Antibody Fv against an actinomycete 3-hydroxyacyl-CoA dehydrogenase: the interface, replacement by replacement

The target is a 3-hydroxyacyl-CoA dehydrogenase from Actinomycetes, possibly one domain of it, and the binder is an antibody Fv with a heavy and a light chain. Nothing here was made or tested in a lab: the structures are models and every binding effect is a prediction. Residues are numbered sequentially along each chain shown, not by an antibody scheme.

Target sequence: MPEHDVLRTDLPDPGPWAALLARAIVEVVTGARQAPQLRRWLLPDLYAALVGVHLSPCARGTTPIHVRTCAIDEKHTEVAVIVATATRTYALALRLEEYRGRWMTTALELA

Starting binder, heavy then light chain: VH: EVQLVQSGAEVKKPGASVKVSCKASGYTITDYAMYWVRQAPGQGLEWIGEINLFFDIKNFNEKFKSRATLTVDTSTSTAYLELSSLRSEDTAVYYCAREDPGDYWGQGTLVTVSS VL: DIQMTQSPSSLSASVGDRVTITCKASQNILKLLAWFQQKPGKAPKGLIRSASTLESGVPSRFSGSGSGTDFTLTISSLQPEDFATYYCQQYKGVPLTFGQGTKVEIK

The two are predicted to dock like this:
Amino acid sequence: MPEHDVLRTDLPDPGPWAALLARAIVEVVTGARQAPQLRRWLLPDLYAALVGVHLSPCARGTTPIHVRTCAIDEKHTEVAVIVATATRTYALALRLEEYRGRWMTTALELA
Amino acid sequence: EVQLVQSGAEVKKPGASVKVSCKASGYTITDYAMYWVRQAPGQGLEWIGEINLFFDIKNFNEKFKSRATLTVDTSTSTAYLELSSLRSEDTAVYYCAREDPGDYWGQGTLVTVSS
Amino acid sequence: DIQMTQSPSSLSASVGDRVTITCKASQNILKLLAWFQQKPGKAPKGLIRSASTLESGVPSRFSGSGSGTDFTLTISSLQPEDFATYYCQQYKGVPLTFGQGTKVEIK
């Protein structure tokens, strides 16, 4: 590993990253988190679509309980996350692309 | 109403450090990223770095990475930029801004580095 | 780093003129571009995000367009208060980078 590659990126591991993001997405769509906090981690079209989603209010006890990653290459990873709340579970499929030192969500499915 | 209020102007000698504060009000500081930008006299804007406590992330422009420290004190709702090993070319107005792209900006802090 | 090149570097125009400022990215940044206005002695003020979305409170004479590498800020009818320097900024990747600025002077 060249030292300059480490110095050029502080890219987090995609699994733990996606777990935090999936939790935050569920919190936004259930009213527990303000949407603008996610704006920079989602493509504009995905963010706009997310803002329009309104599910059961108050996602108490929101916890990512399962994360599975599939690296496509160094800059693209697909992640499946199961997020539990007090009342139900949500399944999220995320596509992450490395955008010069950060993960950007380029596809999102929520079930 | 969101406000970011920065600390006052500083005069420093080369080799010293400066710590600029940015007090946030009107929102919970940990809910949004904070980023820092500087502008040398008569020059354009230069992004320094960002801190996001929700994701436990700090990102820096490589130019500053070895000398810049970004922190947030949640008890006082204050973000800090510390820049060490100052040089005369670090003379600039330093701004904090909420989010990316910045939607609210501090008033700026002039840091002058002269021998 | 993603370079952002603005043109022109400066311009003079009369009140009522249509003003166009362009910004070119060194690589595809999709629509992850913002425009800022900065008046002398003041912090920058956000005008547009996502290439074309006006920030709250921004007059409708400001508009943005573009995608990929080529972007445009347009002021449809220049007003005296529009004297300022305008910056584009990409936020696709770290480091975030600004164009060098375009100074708009009112005759």

In the starting model, the heavy chain covered a greasy patch on the target. Heavy Phe54 and Phe55 sat against target Trp17, Leu20, Leu21, Ala24, Arg33 and Trp41, with heavy Ile57 also on Trp17. Beside that patch the target is rich in arginine, and heavy Glu50 and Asp100 both formed salt bridges with target Arg40. The light chain lay along target Tyr99, Arg100 and Arg102, while its Arg49 sat close to target Arg39, like charge near like. This design was the first running best.

The first variant combined heavy Y32K with light L30Y, Y91I and G93Y. Heavy Tyr32 had packed on target Gln37, light Leu30 on target Tyr99, and the backbone of light Tyr91 had hydrogen-bonded to target Arg102; light Gly93 made only slight contact. The target is predicted to associate far less readily with this variant than with the running best, which stayed in place. The model gave no trustworthy placement, so there are no new contacts to read. A lysine facing an arginine-rich surface may have hurt, but four replacements came together and none can be singled out.

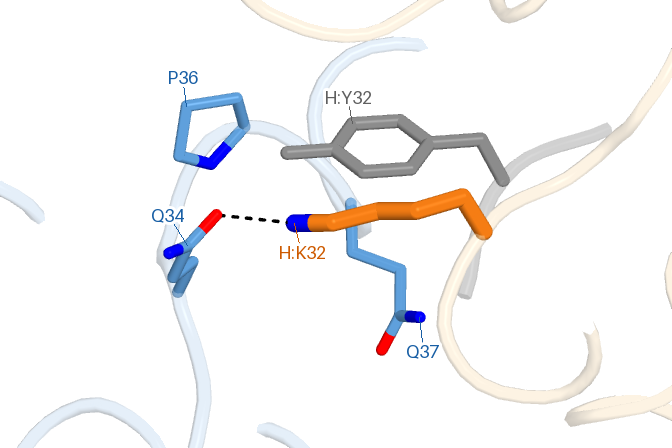
Close-up of heavy Y32K, with the old side chain in gray, the new one in orange and target Gln34, Pro36 and Gln37 in blue. Only one of the repeated predictions is pictured each time, with dashes for its possible hydrogen bonds; a bond that most other predictions lack is treated as absent in the text.

Next came heavy F55W with light L32F. Heavy Phe55 had packed on target Trp17, Leu20, Leu21 and Trp41, and light Leu32 on target Pro44. Relative to the running best, the pair is likely strongly detrimental to binding the target, and it was dropped. Again no reliable pose emerged. Tryptophan's extra bulk may not have fitted the greasy patch, though the pairing leaves that open.

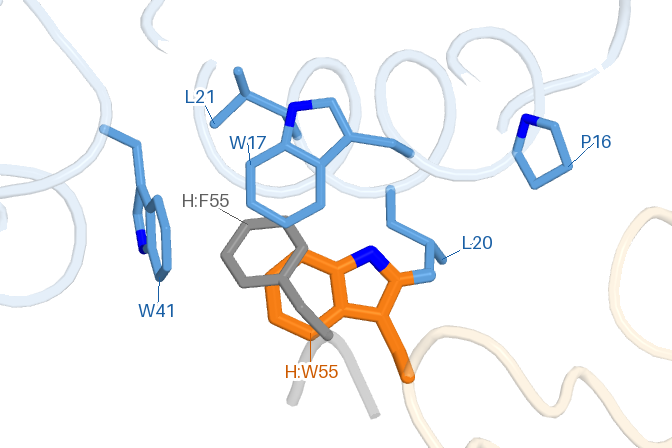
Close-up of heavy F55W, with target Pro16, Trp17, Leu20, Leu21 and Trp41.

The following variant carried heavy D31S and F55M with light K31Y and K92A. Heavy Asp31 had brushed target Gln37, light Lys31 had no steady contact, and light Lys92 had packed on target Tyr99 while its backbone hydrogen-bonded to Arg102. Applied to the running best, the set is predicted to favor binding, and it became the new running best. The binder shifted on the target. Heavy Met55 kept all four of Phe55's contacts, the backbone of heavy Ser31 bonded to target Arg33, and light Tyr31 packed on Pro44 and hydrogen-bonded to the backbone of Arg39 and Leu42. Light Ala92 kept only the backbone bond. Removing two lysines from an arginine-rich neighborhood plausibly helped, but the credit belongs to the group.

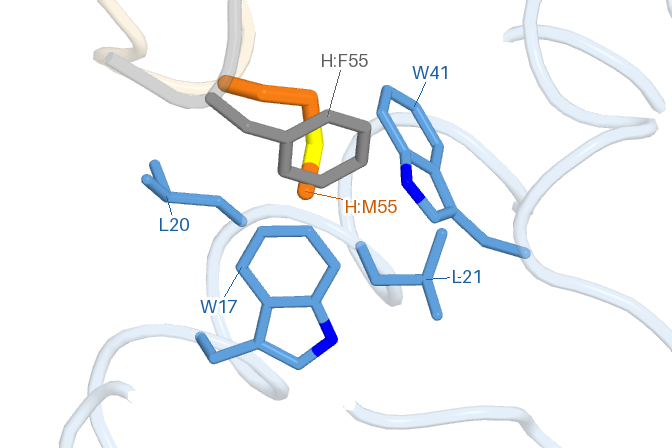
Close-up of heavy F55M, with target Trp17, Leu20, Leu21 and Trp41.

Then a single replacement, light Y91E. After the shift, light Tyr91 packed on target Arg39 and Arg40. This change is predicted to make the binder bind the target better, and it was carried forward. Light Glu91 formed a salt bridge with Arg39, and its backbone hydrogen-bonded to Arg40. An acid between two arginines is a natural match of charge, and here nothing else was changed.

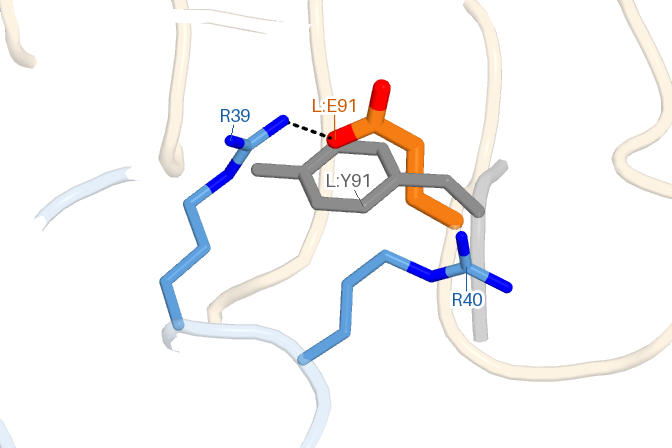
Close-up of light Y91E, with target Arg39 and Arg40.

Heavy M55F and light Y31K were tried together. Heavy Met55 lay on the greasy patch; light Tyr31 packed on target Pro44 and hydrogen-bonded to the backbone of Arg39. With both in place, the binder is expected to end up binding about as well as before, so the running best stayed. Heavy Phe55 touched the same four target residues as methionine, while light Lys31 kept only slight contact with Pro44. The likely reading is that either greasy side chain serves at heavy 55, with small gains and losses elsewhere roughly cancelling.

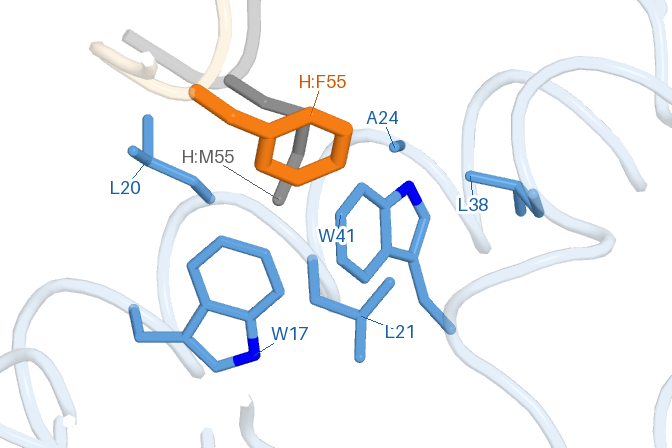
Close-up of heavy M55F, with target Trp17, Leu20, Leu21, Ala24, Leu38 and Trp41.

Light A92F came alone. Light Ala92 packed on target Tyr99, and its backbone hydrogen-bonded to Arg102. Predicted binding comes out about equal to the running best, which was kept. Light Phe92 held both contacts and added packing on Arg100, but a heavy Glu99 salt bridge with Arg40 disappeared, which may have offset the extra surface.

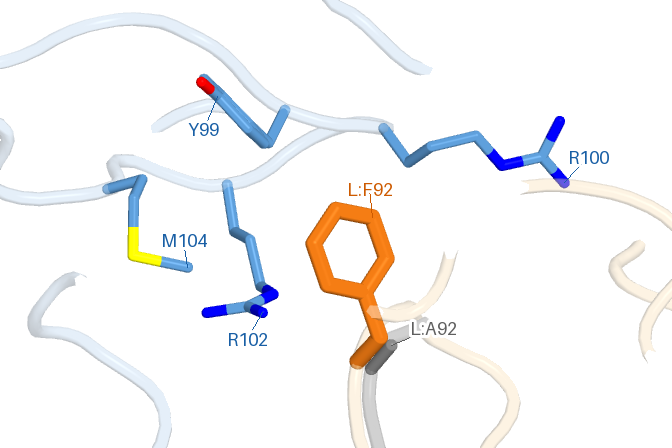
Close-up of light A92F, with target Tyr99, Arg100, Arg102 and Met104.

Two heavy replacements followed, M55V and I57D. Heavy Met55 covered target Trp17, Leu20, Leu21 and Trp41, and heavy Ile57 packed on the two tryptophans. The target is predicted to associate far less readily with this variant, and the running best stood. The model could not place it dependably. A charged aspartate beside two tryptophans is a poor match, and valine offers less reach than methionine; either could be responsible.

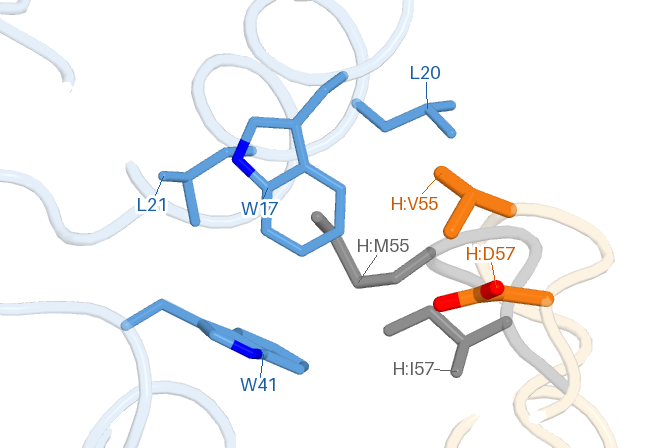
Close-up of heavy M55V and I57D, laid onto the earlier design's pose, with target Trp17, Leu20, Leu21 and Trp41.

The next variant joined heavy S31D and D100Y with light E91Y and A92Y. Heavy Ser31 bonded through its backbone to target Arg33, heavy Asp100 and light Glu91 both formed salt bridges with Arg39, and light Ala92 packed on Tyr99. Relative to the running best, the set is likely highly detrimental to binding, and it was not kept. No dependable contacts came out of the model. Two acids facing Arg39 were lost at once, a plausible but unproven cause.

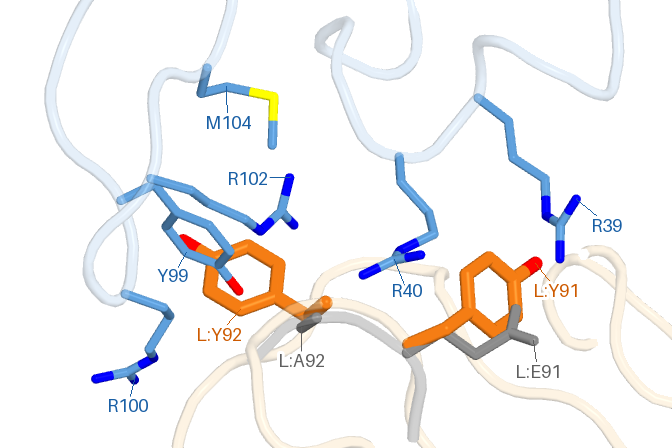
Close-up of light E91Y and A92Y, laid onto the earlier design's pose, with target Arg39, Arg40, Tyr99, Arg100, Arg102 and Met104.

Light Q27R and L32F were then combined. Light Gln27 hydrogen-bonded to and packed on target Arg100; light Leu32 packed on Arg39 and Arg40. Applied to the running best, the pair is predicted to favor binding, and it became the new running best. Light Phe32 now packed on Arg40, Tyr99 and Met104, while light Arg27 still packed on Arg100 despite the like charge. The aromatic ring's place among Tyr99 and Met104 is the likelier source of the gain, though the two were not separated.

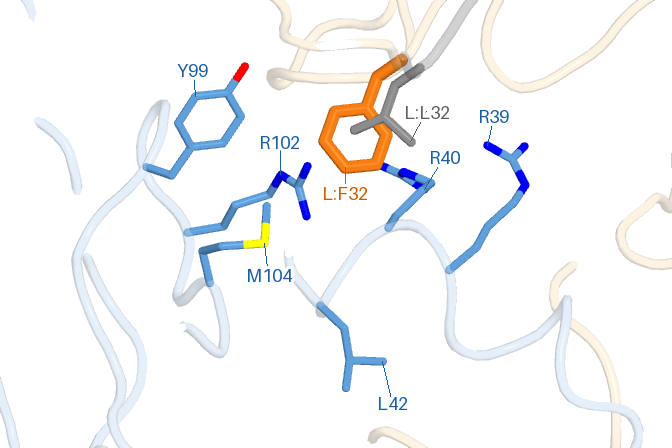
Close-up of light L32F, with target Arg39, Arg40, Leu42, Tyr99, Arg102 and Met104.

Heavy E99K was a single replacement. Heavy Glu99 held a salt bridge with target Arg39. The change is predicted to make the binder bind the target no differently, and the running best stayed. Heavy Lys99 sat near Arg39 with like charge, which would normally be a cost. Perhaps the other acids around Arg39 cushioned it; the contacts alone do not settle the matter.

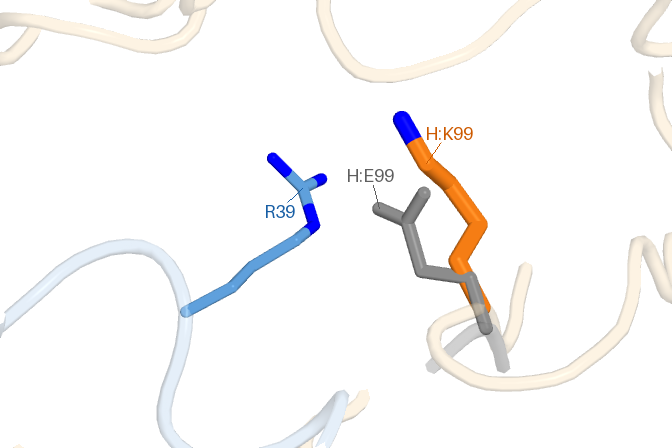
Close-up of heavy E99K, with target Arg39.

Heavy D100W and light N28R came next. Heavy Asp100 packed on target Pro36 and Arg39 and formed a salt bridge with Arg39; the backbone of light Asn28 bonded to Tyr99 and Arg100. With both, the binder is predicted to end up binding better, and this variant became the running best. Heavy Trp100 kept the packing but gave up the salt bridge, heavy Glu99 turned from Arg39 to Gln37, and light Arg28 kept only the backbone bond to Arg100. A broad aromatic surface on Pro36 and Arg39 may outweigh the lost charge pair, but the replacements were not tested apart.

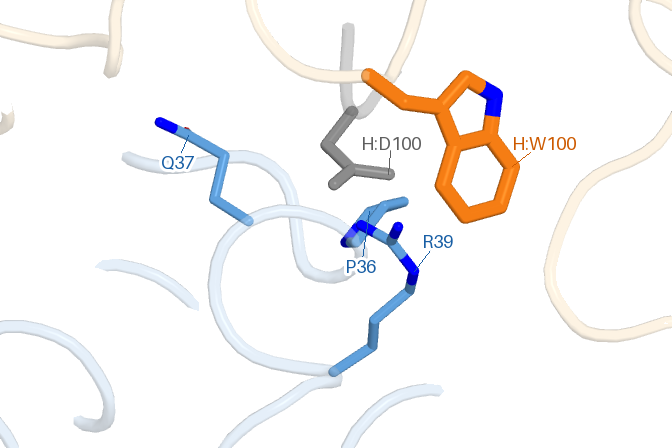
Close-up of heavy D100W, with target Pro36, Gln37 and Arg39.

Light G93Y was tried alone. Light Gly93 had only grazed target Arg100. Predicted binding comes out weaker than for the running best, which was retained. Light Tyr93 did hydrogen-bond to Tyr99 and pack on Tyr99 and Arg100, yet light Leu30 lost Tyr99 and light Arg27 lost Arg100. The bulkier side chain probably displaced its neighbors.

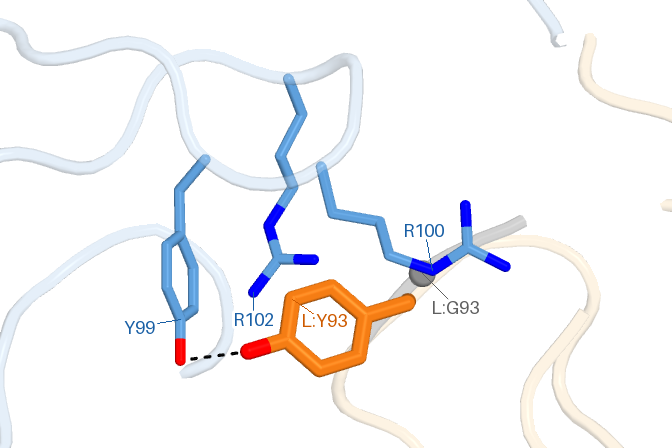
Close-up of light G93Y, with target Tyr99, Arg100 and Arg102.

Heavy F54K was another single replacement. Heavy Phe54 packed on target Arg33 and Trp41. The target is predicted to associate far less readily with this variant, and it was set aside. The pose moved, heavy Lys54 paired with target Asp13, and heavy Ser31 lost its backbone bond to Arg33. One new salt bridge evidently did not repay the loss of an aromatic anchor.

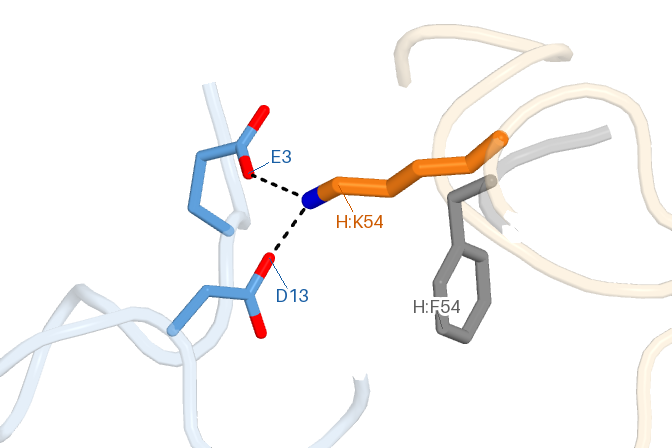
Close-up of heavy F54K, with the old binder laid onto the new pose and target Glu3 and Asp13 drawn.

Heavy N52L and F54L were paired. Heavy Asn52 barely met target Trp41, while heavy Phe54 packed on Arg33 and Trp41. Relative to the running best, the pair is likely strongly detrimental to binding, so nothing was carried forward. Heavy Leu54 kept Arg33 but lost Trp41, heavy Met55 lost Trp41 too, and heavy Leu52 found no steady partner. Leucine is greasy but lacks the flat ring, which may be what mattered.

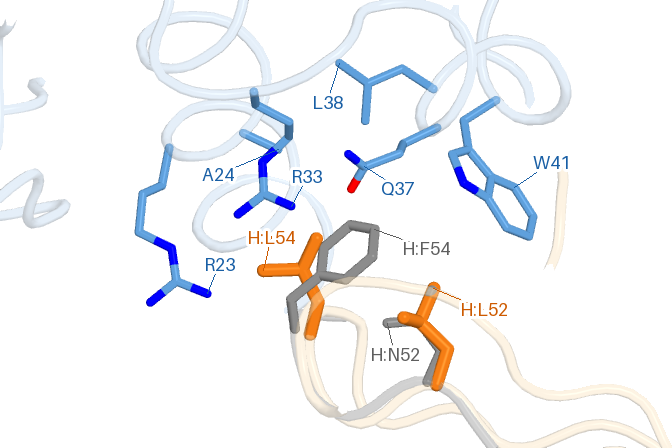
Close-up of heavy F54L and N52L, with target Arg23, Ala24, Arg33, Gln37, Leu38 and Trp41.

Heavy Y32H and F54G came together. Heavy Tyr32 hydrogen-bonded to target Gln34 and packed on Gln37; heavy Phe54 held Arg33 and Trp41. Applied to the running best, the pair is predicted to disfavor binding strongly, and the running best stood. Heavy His32 kept Gln37 but not the bond to Gln34, and heavy Gly54, with no side chain to offer, touched nothing steadily. That emptied position is a likely contributor.

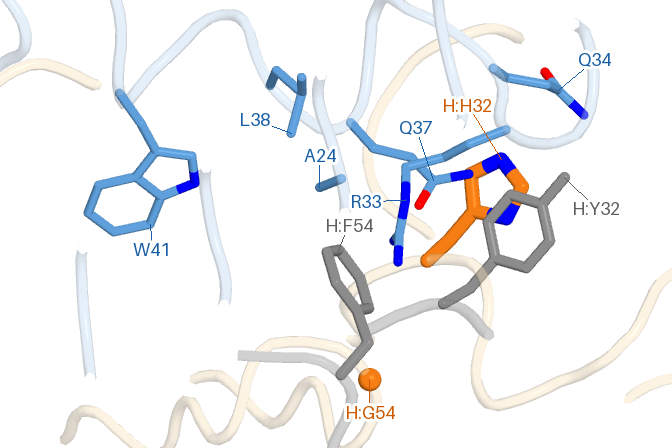
Close-up of heavy F54G and Y32H, with target Ala24, Arg33, Gln34, Gln37, Leu38 and Trp41.

Heavy Y32T was combined with light L30N. Heavy Tyr32 had the same two glutamine contacts, and light Leu30 packed on target Tyr99. These replacements are predicted to make the binder bind the target much worse, and they were discarded. Heavy Thr32 hardly reached Gln37, heavy Glu99 left Gln37 for a salt bridge with Arg40, and light Asn30 moved to Pro44. Losing tyrosine's ring and reach probably contributed, alongside a polar side chain replacing a greasy one.

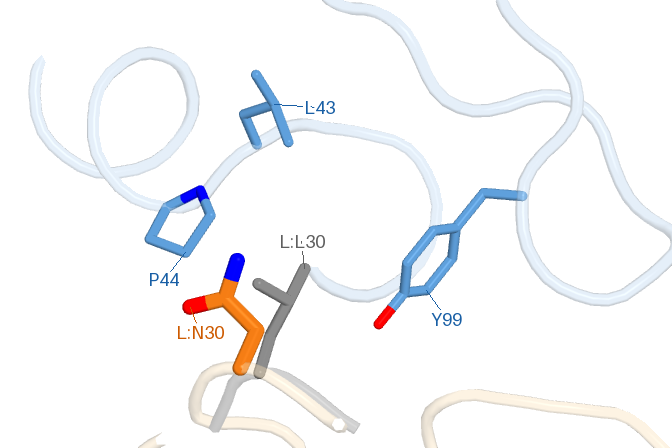
Close-up of light L30N, with target Leu43, Pro44 and Tyr99.

A four-part heavy variant followed: S31D, M55F, R98W and P101L. Heavy Ser31 bonded through its backbone to target Arg33 and Gln37, heavy Met55 lay on the greasy patch, heavy Arg98 barely met Gln34, and heavy Pro101 packed on Gln34 and Pro36. With all four, the binder is predicted to end up binding far worse, and the running best held. Heavy Asp31 gained salt bridges with Arg33 and Arg60, and heavy Phe55 kept its patch, but heavy Trp98 and Leu101 had no steady contact. The lost packing at 101 is one candidate cause among several.

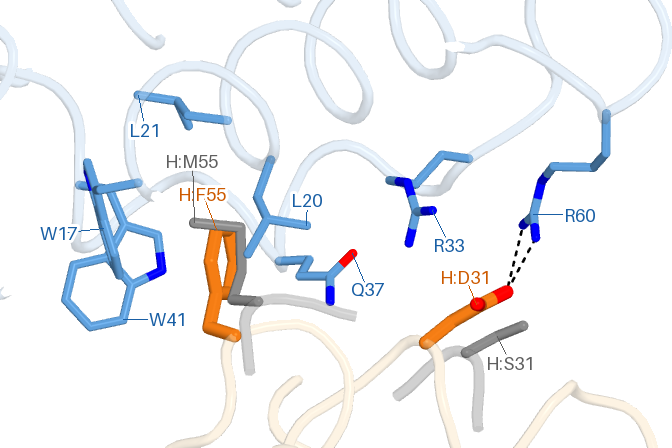
Close-up of heavy M55F and S31D, with target Trp17, Leu20, Leu21, Arg33, Gln37, Trp41 and Arg60.

The last variant put light R28N with Y31R. The backbone of light Arg28 bonded to target Arg100, and light Tyr31 packed on Pro44. Predicted binding comes out weaker than for the running best, so that design remained. Light Asn28 bonded through its backbone to both Tyr99 and Arg100, and light Arg31 still packed on Pro44. The contacts do not explain the drop.

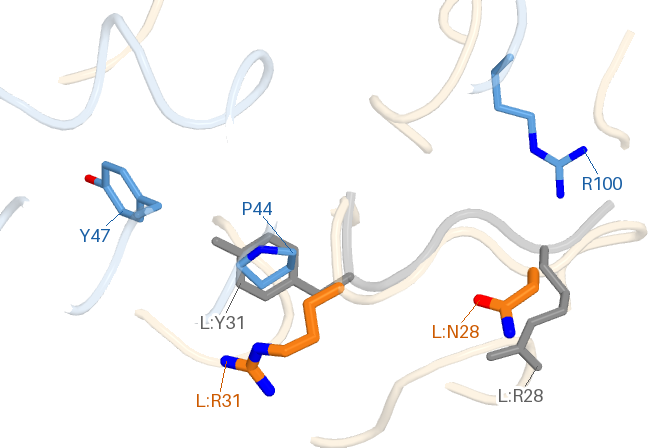
Close-up of light R28N and Y31R, with target Pro44, Tyr47 and Arg100.

The overall best was therefore the variant that brought in heavy D100W and light N28R, on top of the replacements already carried forward. It is predicted to bind far better than the starting design.

Final binder, heavy then light chain: VH: EVQLVQSGAEVKKPGASVKVSCKASGYTITSYAMYWVRQAPGQGLEWIGEINLFMDIKNFNEKFKSRATLTVDTSTSTAYLELSSLRSEDTAVYYCAREWPGDYWGQGTLVTVSS VL: DIQMTQSPSSLSASVGDRVTITCKASRRILYFLAWFQQKPGKAPKGLIRSASTLESGVPSRFSGSGSGTDFTLTISSLQPEDFATYYCQQEAGVPLTFGQGTKVEIK

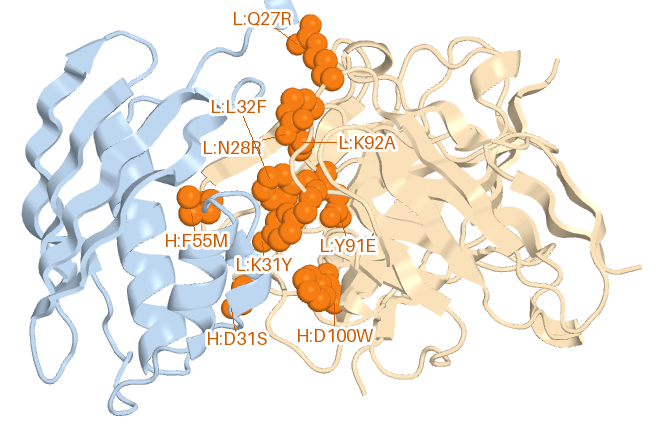
The whole final complex, target in pale blue and binder in pale orange, with the side chains that differ from the start shown as orange spheres.

What does this target want from a binder? The predictions favor an aromatic anchor at heavy 54, against target Arg33 and Trp41: lysine alone was heavily penalized there, and leucine and glycine failed in pairs. Heavy 55 wants a greasy side chain over Trp17, Leu20, Leu21 and Trp41. Methionine and phenylalanine both served, while variants with tryptophan or valine failed in company. Ile57 is best left greasy, though aspartate was never tried there alone. Heavy Tyr32 looks worth keeping for Gln34 and Gln37, since every variant that replaced it fell far behind, always with other changes present.

Around the arginines, the clearest lesson is glutamate at light 91, facing Arg39 and Arg40. Acid is not required everywhere, however: tryptophan at heavy 100 came with a gain, and lysine at heavy 99 was neutral before that tryptophan arrived. On the light chain, the predictions favor phenylalanine at 32 in the later pose, leucine at 30 and a small residue at 93, while alanine and phenylalanine did equally well at 92. Avoid stripping the greasy patch, crowding light 93, or counting a new salt bridge as payment for lost packing.